# Nanobody mutations at the surface of a DprA winged helix domain

The target is a DprA winged helix domain-containing protein from Oceanospirillales.

Target sequence: MPHPILELLSEERAMSGPELLVHFPRIQRPAIERDLEQLIALGRVIHCREQTQGVTISTFRLPEGSRRQRSIFDLC

Starting nanobody, numbered sequentially along the chain: EVQLVESGGGLVQAGGSLRLSCAASGFSISTYSAYWYRQAPGKEREWVAAITSDGYTNYADSVKGRFTISRDNSKNTVYLQMNSLKPEDTAVYYCNVRRLALWGNSDSYWGQGTQVTVSS

Modelled complex:
């Protein structure tokens, strides 16, 4: 079964951490963070770092369908 | 003051082994994921291996079974054990660490790279 995180993310638009976490009960959030870390390590989720208003925040999206594994670690 | 420094690269014959180290200073790596990348001349940088903060590992298909990523949080260091080296593994190897910060600032640091050259 696909991981719930993968069902929420899209190829086209990155989702912020708070935006992602509101979809899960607060008791589940530590597990969601660990699972997200693993999905990024697997290349299933792209972790982008974005500068906004003087801070760097994490955002997340799915790799594009034709993207190769190595390129998804460097896109953001 | 914040640094990642790779070491352990060098010249080795095909079939040989090298162990790369990525030592962090100025911060603790215990809450970071760590990644090894490599870049051969004229090629795009490619991902090689990843290890999460709690020790989950993954590898590029081209290195599975030959390379092992590991971490020692007490020494603030990430390692890449490279066995059965091939000329195709020749590249500059880079260490990267990232911290997921779902509610705050996100951090990422890169090392300067270490050259690995595998001769026939």
């Amino acid at each position: 079964m696909p991981h719930p995180i993968l069902e929420l993310l899209s190829e086209e638009r990155a989702m912020s951490g708070p935006e992602l976490l509101v979809h899960f009960p607060r008791i589940q959030r530590p597990a969601i963070e660990r699972d997200l870390e693993q999905l990024i390590a697997l290349g299933r989720v792209i972790h982008c770092r974005e500068q906004t208003q003087g801070v760097t925040i994490s955002t997340f999206r799915l790799p594009e369908g034709s993207r190769r594994q190595r390129s998804i670690f460097d896109l953001c | 003051e914040v640094q990642l420094v790779e070491s352990g690269g060098g010249l080795v014959q095909a079939g040989g082994s090298l162990r790369l180290s990525c030592a962090a200073s100025g911060f603790s790596i215990s809450t970071y994921s760590a990644y090894w990348y490599r870049q051969a001349p004229g090629k795009e940088r490619e991902w090689v291996a990843a290890i999460t903060s709690d020790g989950y590992t993954n590898y590029a298909d081209s290195v599975k079974g030959r390379f092992t990523i590991s971490r020692d949080n007490s020494k603030n260091t990430v390692y890449l054990q490279m066995n059965s080296l091939k000329p195709e593994d020749t590249a500059v190897y880079y260490c990267n660490v990232r911290r997921l910060a779902l509610w705050g600032n996100s951090d990422s640091y890169w090392g300067q790279g270490t050259q690995v050259t595998v001769s026939s």

Nothing was measured in a lab: every structure and every effect described here is a computational prediction.

## The target's E37 and R49

The variant S53D, in the binder's CDR2, ranked far below the starting design. S53 had hydrogen-bonded to E37, on a target helix, through both backbone and side chain. The variant could not be placed reliably on the target, plausibly because aspartate set one negative charge against another.

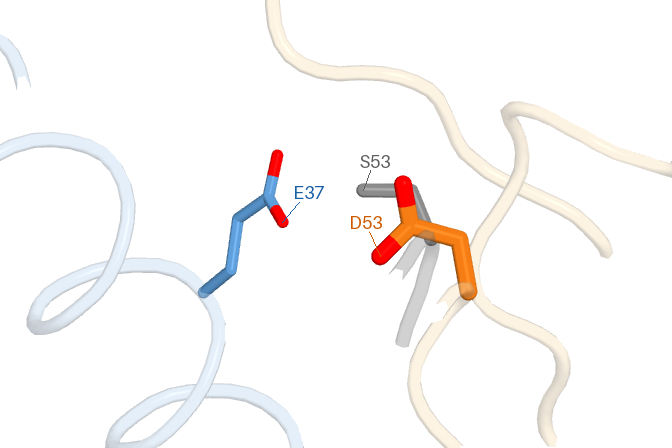
S53D beside the target's E37, with the old side chain gray, the new one orange and target residues blue. These views use one predicted model apiece and draw its polar contacts as dashes; the text goes by what most predictions agree on, which may be fewer bonds.

S108N, in CDR3, was predicted to destabilize the complex greatly. The binder's S108 had rested against R49 on a target strand, and with asparagine no dependable binding arrangement emerged. That one contact does not explain so large an effect.

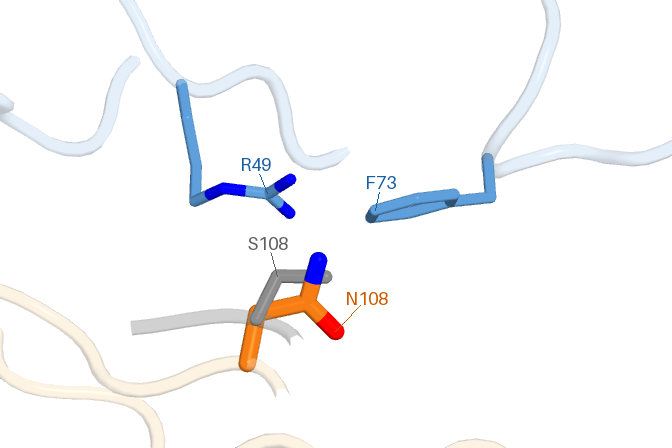
S108N with the target's R49 and F73.

## CDR2 and the helix face

With Y56F+Y59R, both in CDR2, predicted binding was much stronger. The binder's Y56 had lain against the target's Q38 and L42, and F56 kept both while also reaching A41. Removing the hydroxyl may have let the ring settle better on this largely nonpolar patch. Binder position 59 made no consistent contact before or after, though its share of the gain cannot be separated. Both mutations were carried forward.

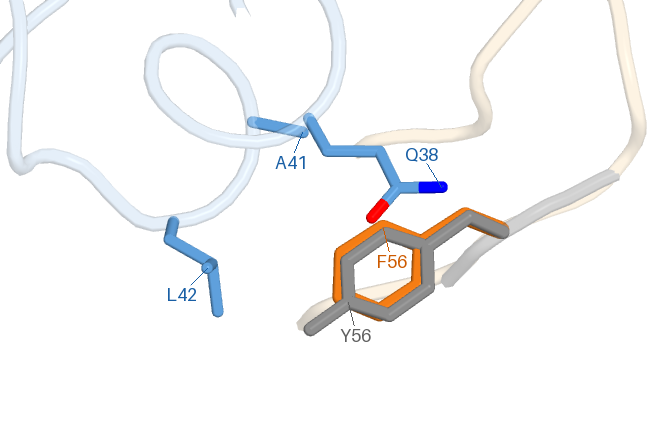
Y56F with the target's Q38, A41 and L42.

## CDR3, the strands and the adjoining helix

S106Q ranked lower than the best design so far. The binder's S106 had hydrogen-bonded to the target's R49 and S58 and paired backbone to backbone with T56. Glutamine kept that pairing and contact with R49 and I57, but lost the other hydrogen bonds and the packing against T56. It seems to have given up these interactions without supplying replacements.

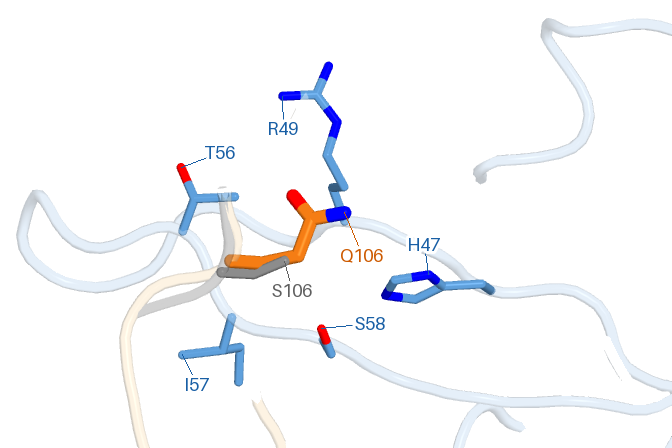
S106Q among the target's H47, R49, T56, I57 and S58.

Predicted affinity was far lower for S53A+D107E. The binder's A53 retained the backbone hydrogen bond to the target's E37 but had no hydroxyl for the side-chain bond. CDR3 position 107 only grazed the target's R49 either way. The lost polar link is the likelier cause, although neither mutation was tested alone.

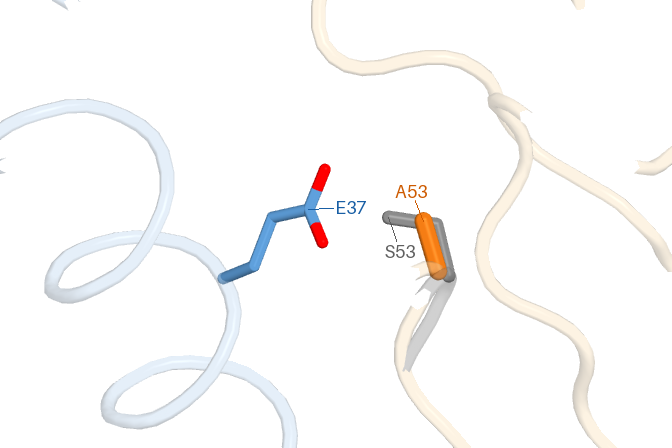
S53A beside the target's E37.

F56W+N58F+L102P ranked far lower and gave no trustworthy model of the complex. It enlarged the binder's ring at 56 and replaced N58, whose amide had bonded to the backbone of the target's A41. It also put a rigid proline in place of CDR3's L102, which had nestled among the target's G17, L21, E33 and F60. Any of these could have disrupted the fit.

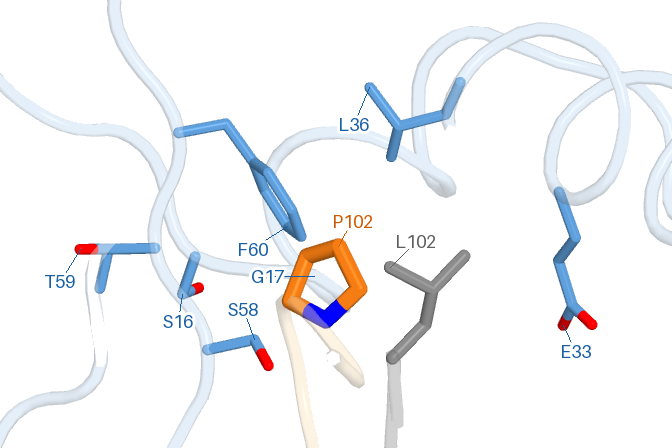
L102P near the target's G17, E33, L36 and F60, with the variant overlaid on the earlier design's pose.

R99N, in CDR3, was predicted to stabilize the complex and became the best design so far. The binder's R99 had only brushed the target's H47, and N99 brushed H47 and S58. Next door, the binder's L100 gained contact with the target's E33. The benefit may have come indirectly through the loop's shape, since position 99 itself did little at the interface.

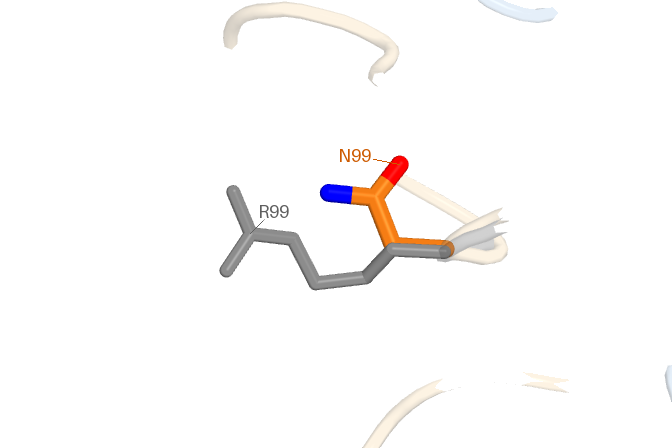
R99N, with no target residue near enough to be drawn.

## The central helix and the F73 region

For T52S+S53H, predicted binding was much weaker. Shrinking the binder's T52 removed its contact with the target's Q38, while H53 still hydrogen-bonded to E37. Farther away, the binder's Y37 and R98 lost their hydrogen bonds to the backbone of the target's F73. The CDR2 changes may therefore have altered how the whole nanobody sat.

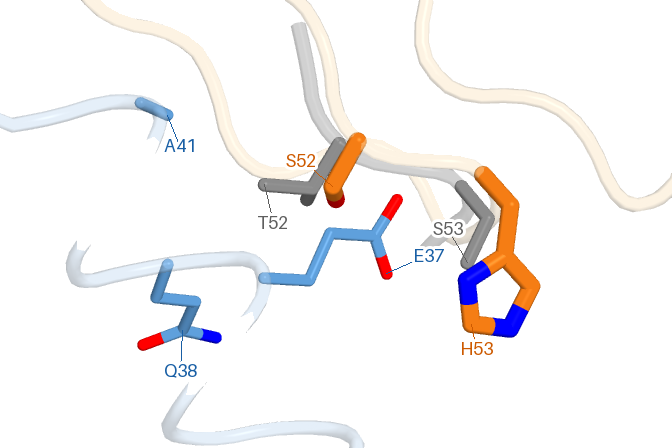
T52S and S53H with the target's E37, Q38 and A41.

D54N+L102K+S106M also ranked far lower. N54 removed a binder charge that had been close to the target's E37, but the nanobody shifted, and neither K102 nor M106 held a lasting contact. The bonds to the target's F73 backbone disappeared too. Lysine may suit the mostly hydrophobic site of the binder's L102 poorly, but this variant cannot assign the loss to one mutation.

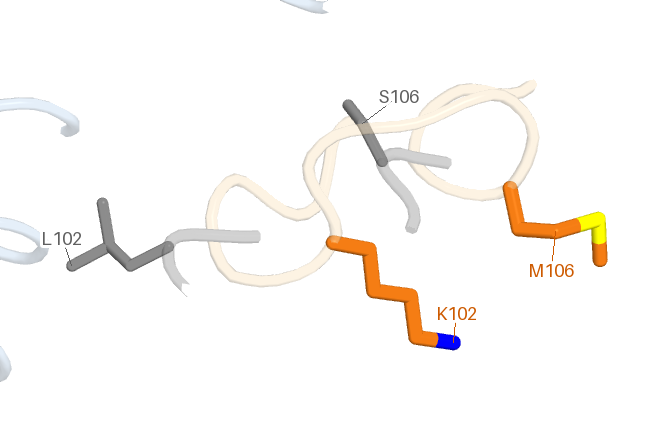
S106M and L102K, with the old binder overlaid on the new pose and no target residue near enough to be drawn.

S33T+Y35R+F56S was predicted to destabilize the complex severely. In CDR1, T33 preserved the hydrogen bond to the target's E37, but R35 only skimmed the target's F73, where the tyrosine had packed. The binder's S56 hardly reached the target's Q38 and left A41 and L42. Losing two aromatic rings probably removed too much buried surface.

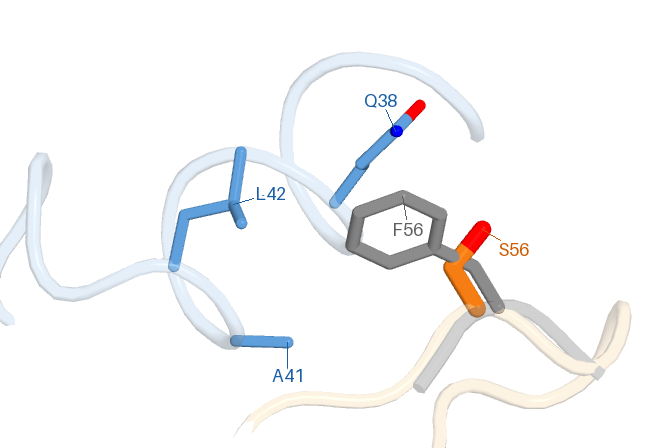
F56S with the target's Q38, A41 and L42.

Predicted affinity fell sharply with T52I+F56M+D107S. The binder's I52 still met the target's E37 and Q38, and position 107 remained marginal. M56 touched the target's Q38 but missed A41 and L42, suggesting that a flexible hydrophobic chain could not stand in for the flat ring.

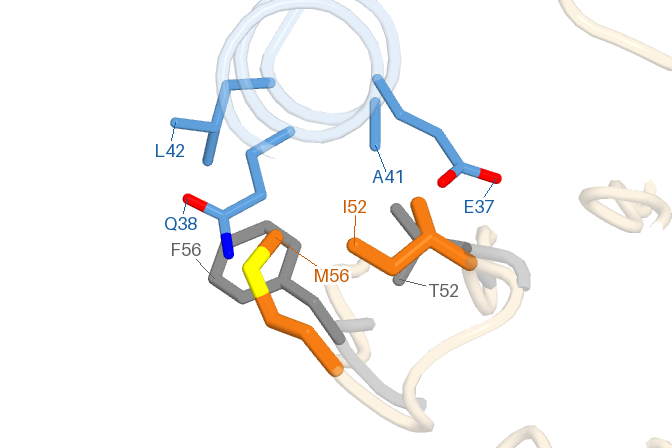
F56M and T52I with the target's E37, Q38, A41 and L42.

## The CDR3 tip and the acidic patch

L100S+W103F+S108Y ranked lower than the best design so far. The binder's L100 had packed against the target's E33, L36 and F60, whereas serine made only glancing contacts. F103 gave up the target's P18 but spread across G17, L20, L21, I32, E33 and L36, and Y108 added L75. The binder's S106 lost its backbone pairing with the target's T56. The new contacts apparently did not repay those losses.

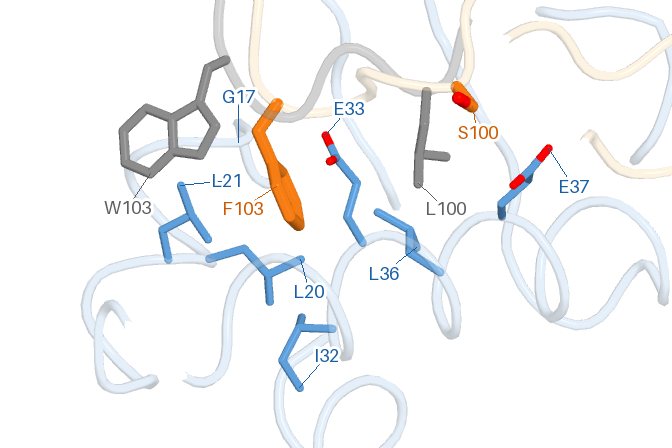
W103F and L100S near the target's G17, L21, E33 and L36, with the old binder overlaid on the new pose.

S53K+A101T gave far weaker predicted binding. The binder's K53 leaned on the target's E37 but formed no salt bridge, and both of the serine's hydrogen bonds were gone. CDR3 position 101 stayed peripheral, and the bonds to the target's F73 backbone were again lost. A positive charge near E37 did not appear sufficient in itself.

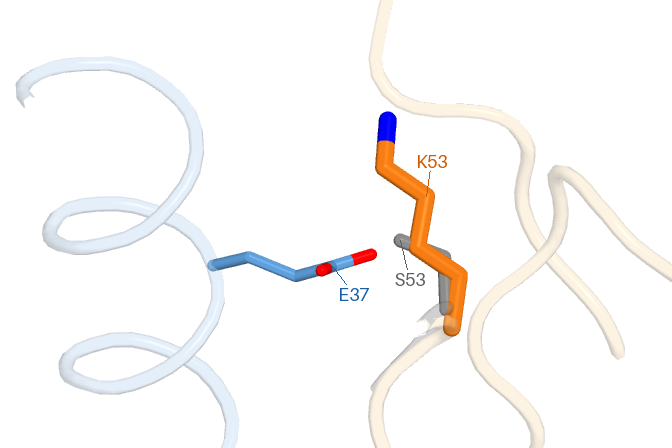
S53K beside the target's E37.

S53R+N105T+S106M ranked higher, and all three mutations were carried forward. The binder's R53 kept the backbone bond to the target's E37 and formed salt bridges with both E33 and E37. Arginine's broad guanidinium group can span neighboring carboxylates, which may explain the contrast with lysine. M106 gave up hydrogen bonds to the target's R49 and S58, but kept the T56 pairing, lay along R49, T56 and I57, and reached L75. The binder's T105, like the asparagine, made little contact. The gain belongs to the combination.

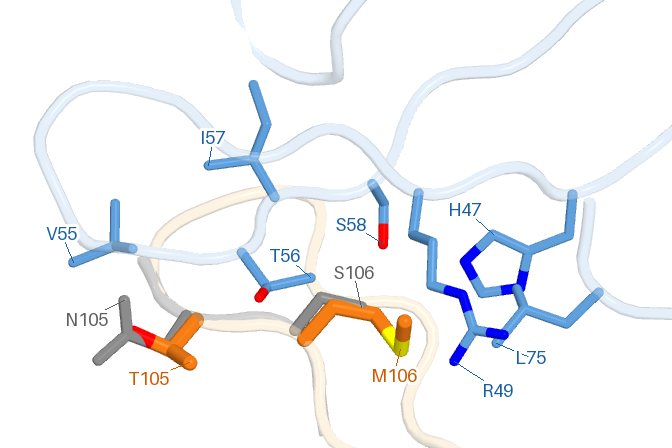
S106M and N105T near the target's R49, V55, T56, I57 and L75.

L102I left predicted affinity about the same and was not kept. The binder's isoleucine met the same target residues as leucine: G17, L21, E33 and F60. This site seems to accept either branched hydrophobic shape.

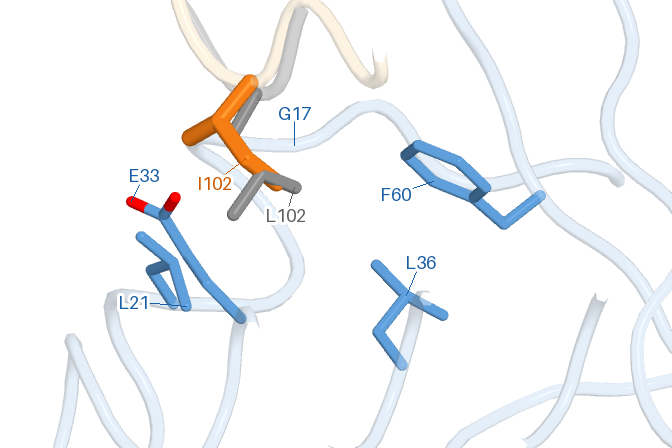
L102I among the target's G17, L21, E33, L36 and F60.

## The strand edge and the helix face

R53N+A101Q+M106D was predicted to destabilize the complex strongly. The binder's D106 gained a salt bridge to the target's R49 and hydrogen bonds to H47 and S58, while Q101 remained peripheral. However, N53 held no stable contact, and the methionine's packing was gone. The new polar bonds probably could not offset losing that packing and the links to the target's E33 and E37.

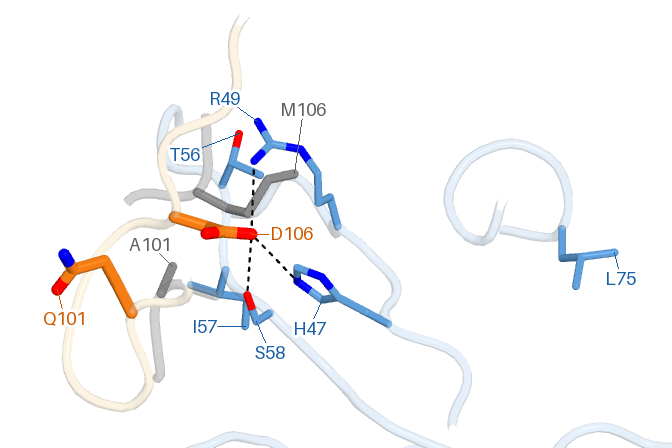
M106D and A101Q near the target's H47, R49, S58 and L75.

F56I+T105V ranked far lower. The binder's V105 settled against the target's V55, but I56 reached only Q38, abandoning A41 and L42. The binder's L100 also lost the target's F60. As with serine and methionine at binder position 56, the missing ring is a likely contributor, though each came with other mutations.

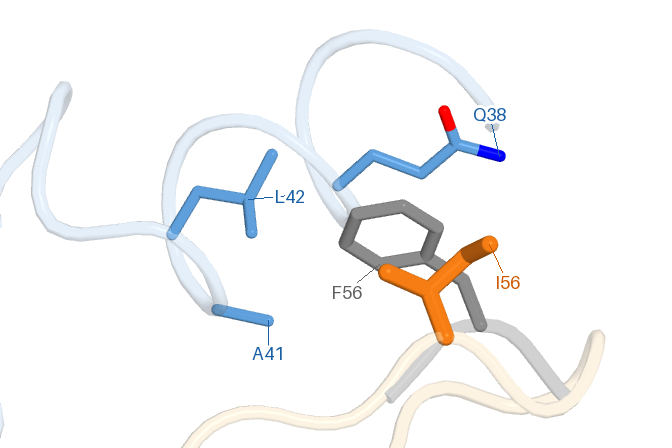
F56I with the target's Q38, A41 and L42.

## The whole interface

The best design overall carried S53R+Y56F+Y59R+R99N+N105T+S106M. It ranked far above the start, and its interface was predicted with confidence.

Final nanobody: EVQLVESGGGLVQAGGSLRLSCAASGFSISTYSAYWYRQAPGKEREWVAAITRDGFTNRADSVKGRFTISRDNSKNTVYLQMNSLKPEDTAVYYCNVRNLALWGTMDSYWGQGTQVTVSS

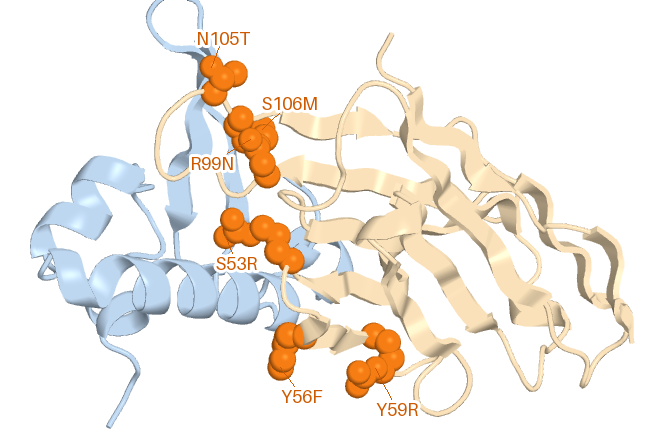
The final complex, with the target pale blue, the binder pale orange and side chains that differ from the start as orange spheres.

Along the target's central helix, the predictions favor an arginine at binder position 53 bridging E33 and E37, and a phenylalanine at 56 covering Q38, A41 and L42. The binder's S33 and N58 add hydrogen bonds to the target's E37 and A41 backbone.

In CDR3, they favor hydrophobic side chains: L100 against the target's L36 and F60, and leucine or isoleucine at 102 beside G17, L21 and F60. Binder position 106 pairs with the target's T56 backbone, with methionine reaching L75 in the best combination. The binder's Y37, W47 and R98 hold the target's F73.

The predictions argue against aspartate at binder position 53, and against glutamine at 106 or asparagine at 108 in place of serine. With less certainty, because the mutations came in groups, they also disfavor losing the ring at 56 or putting polar residues or proline in place of the CDR3 leucines.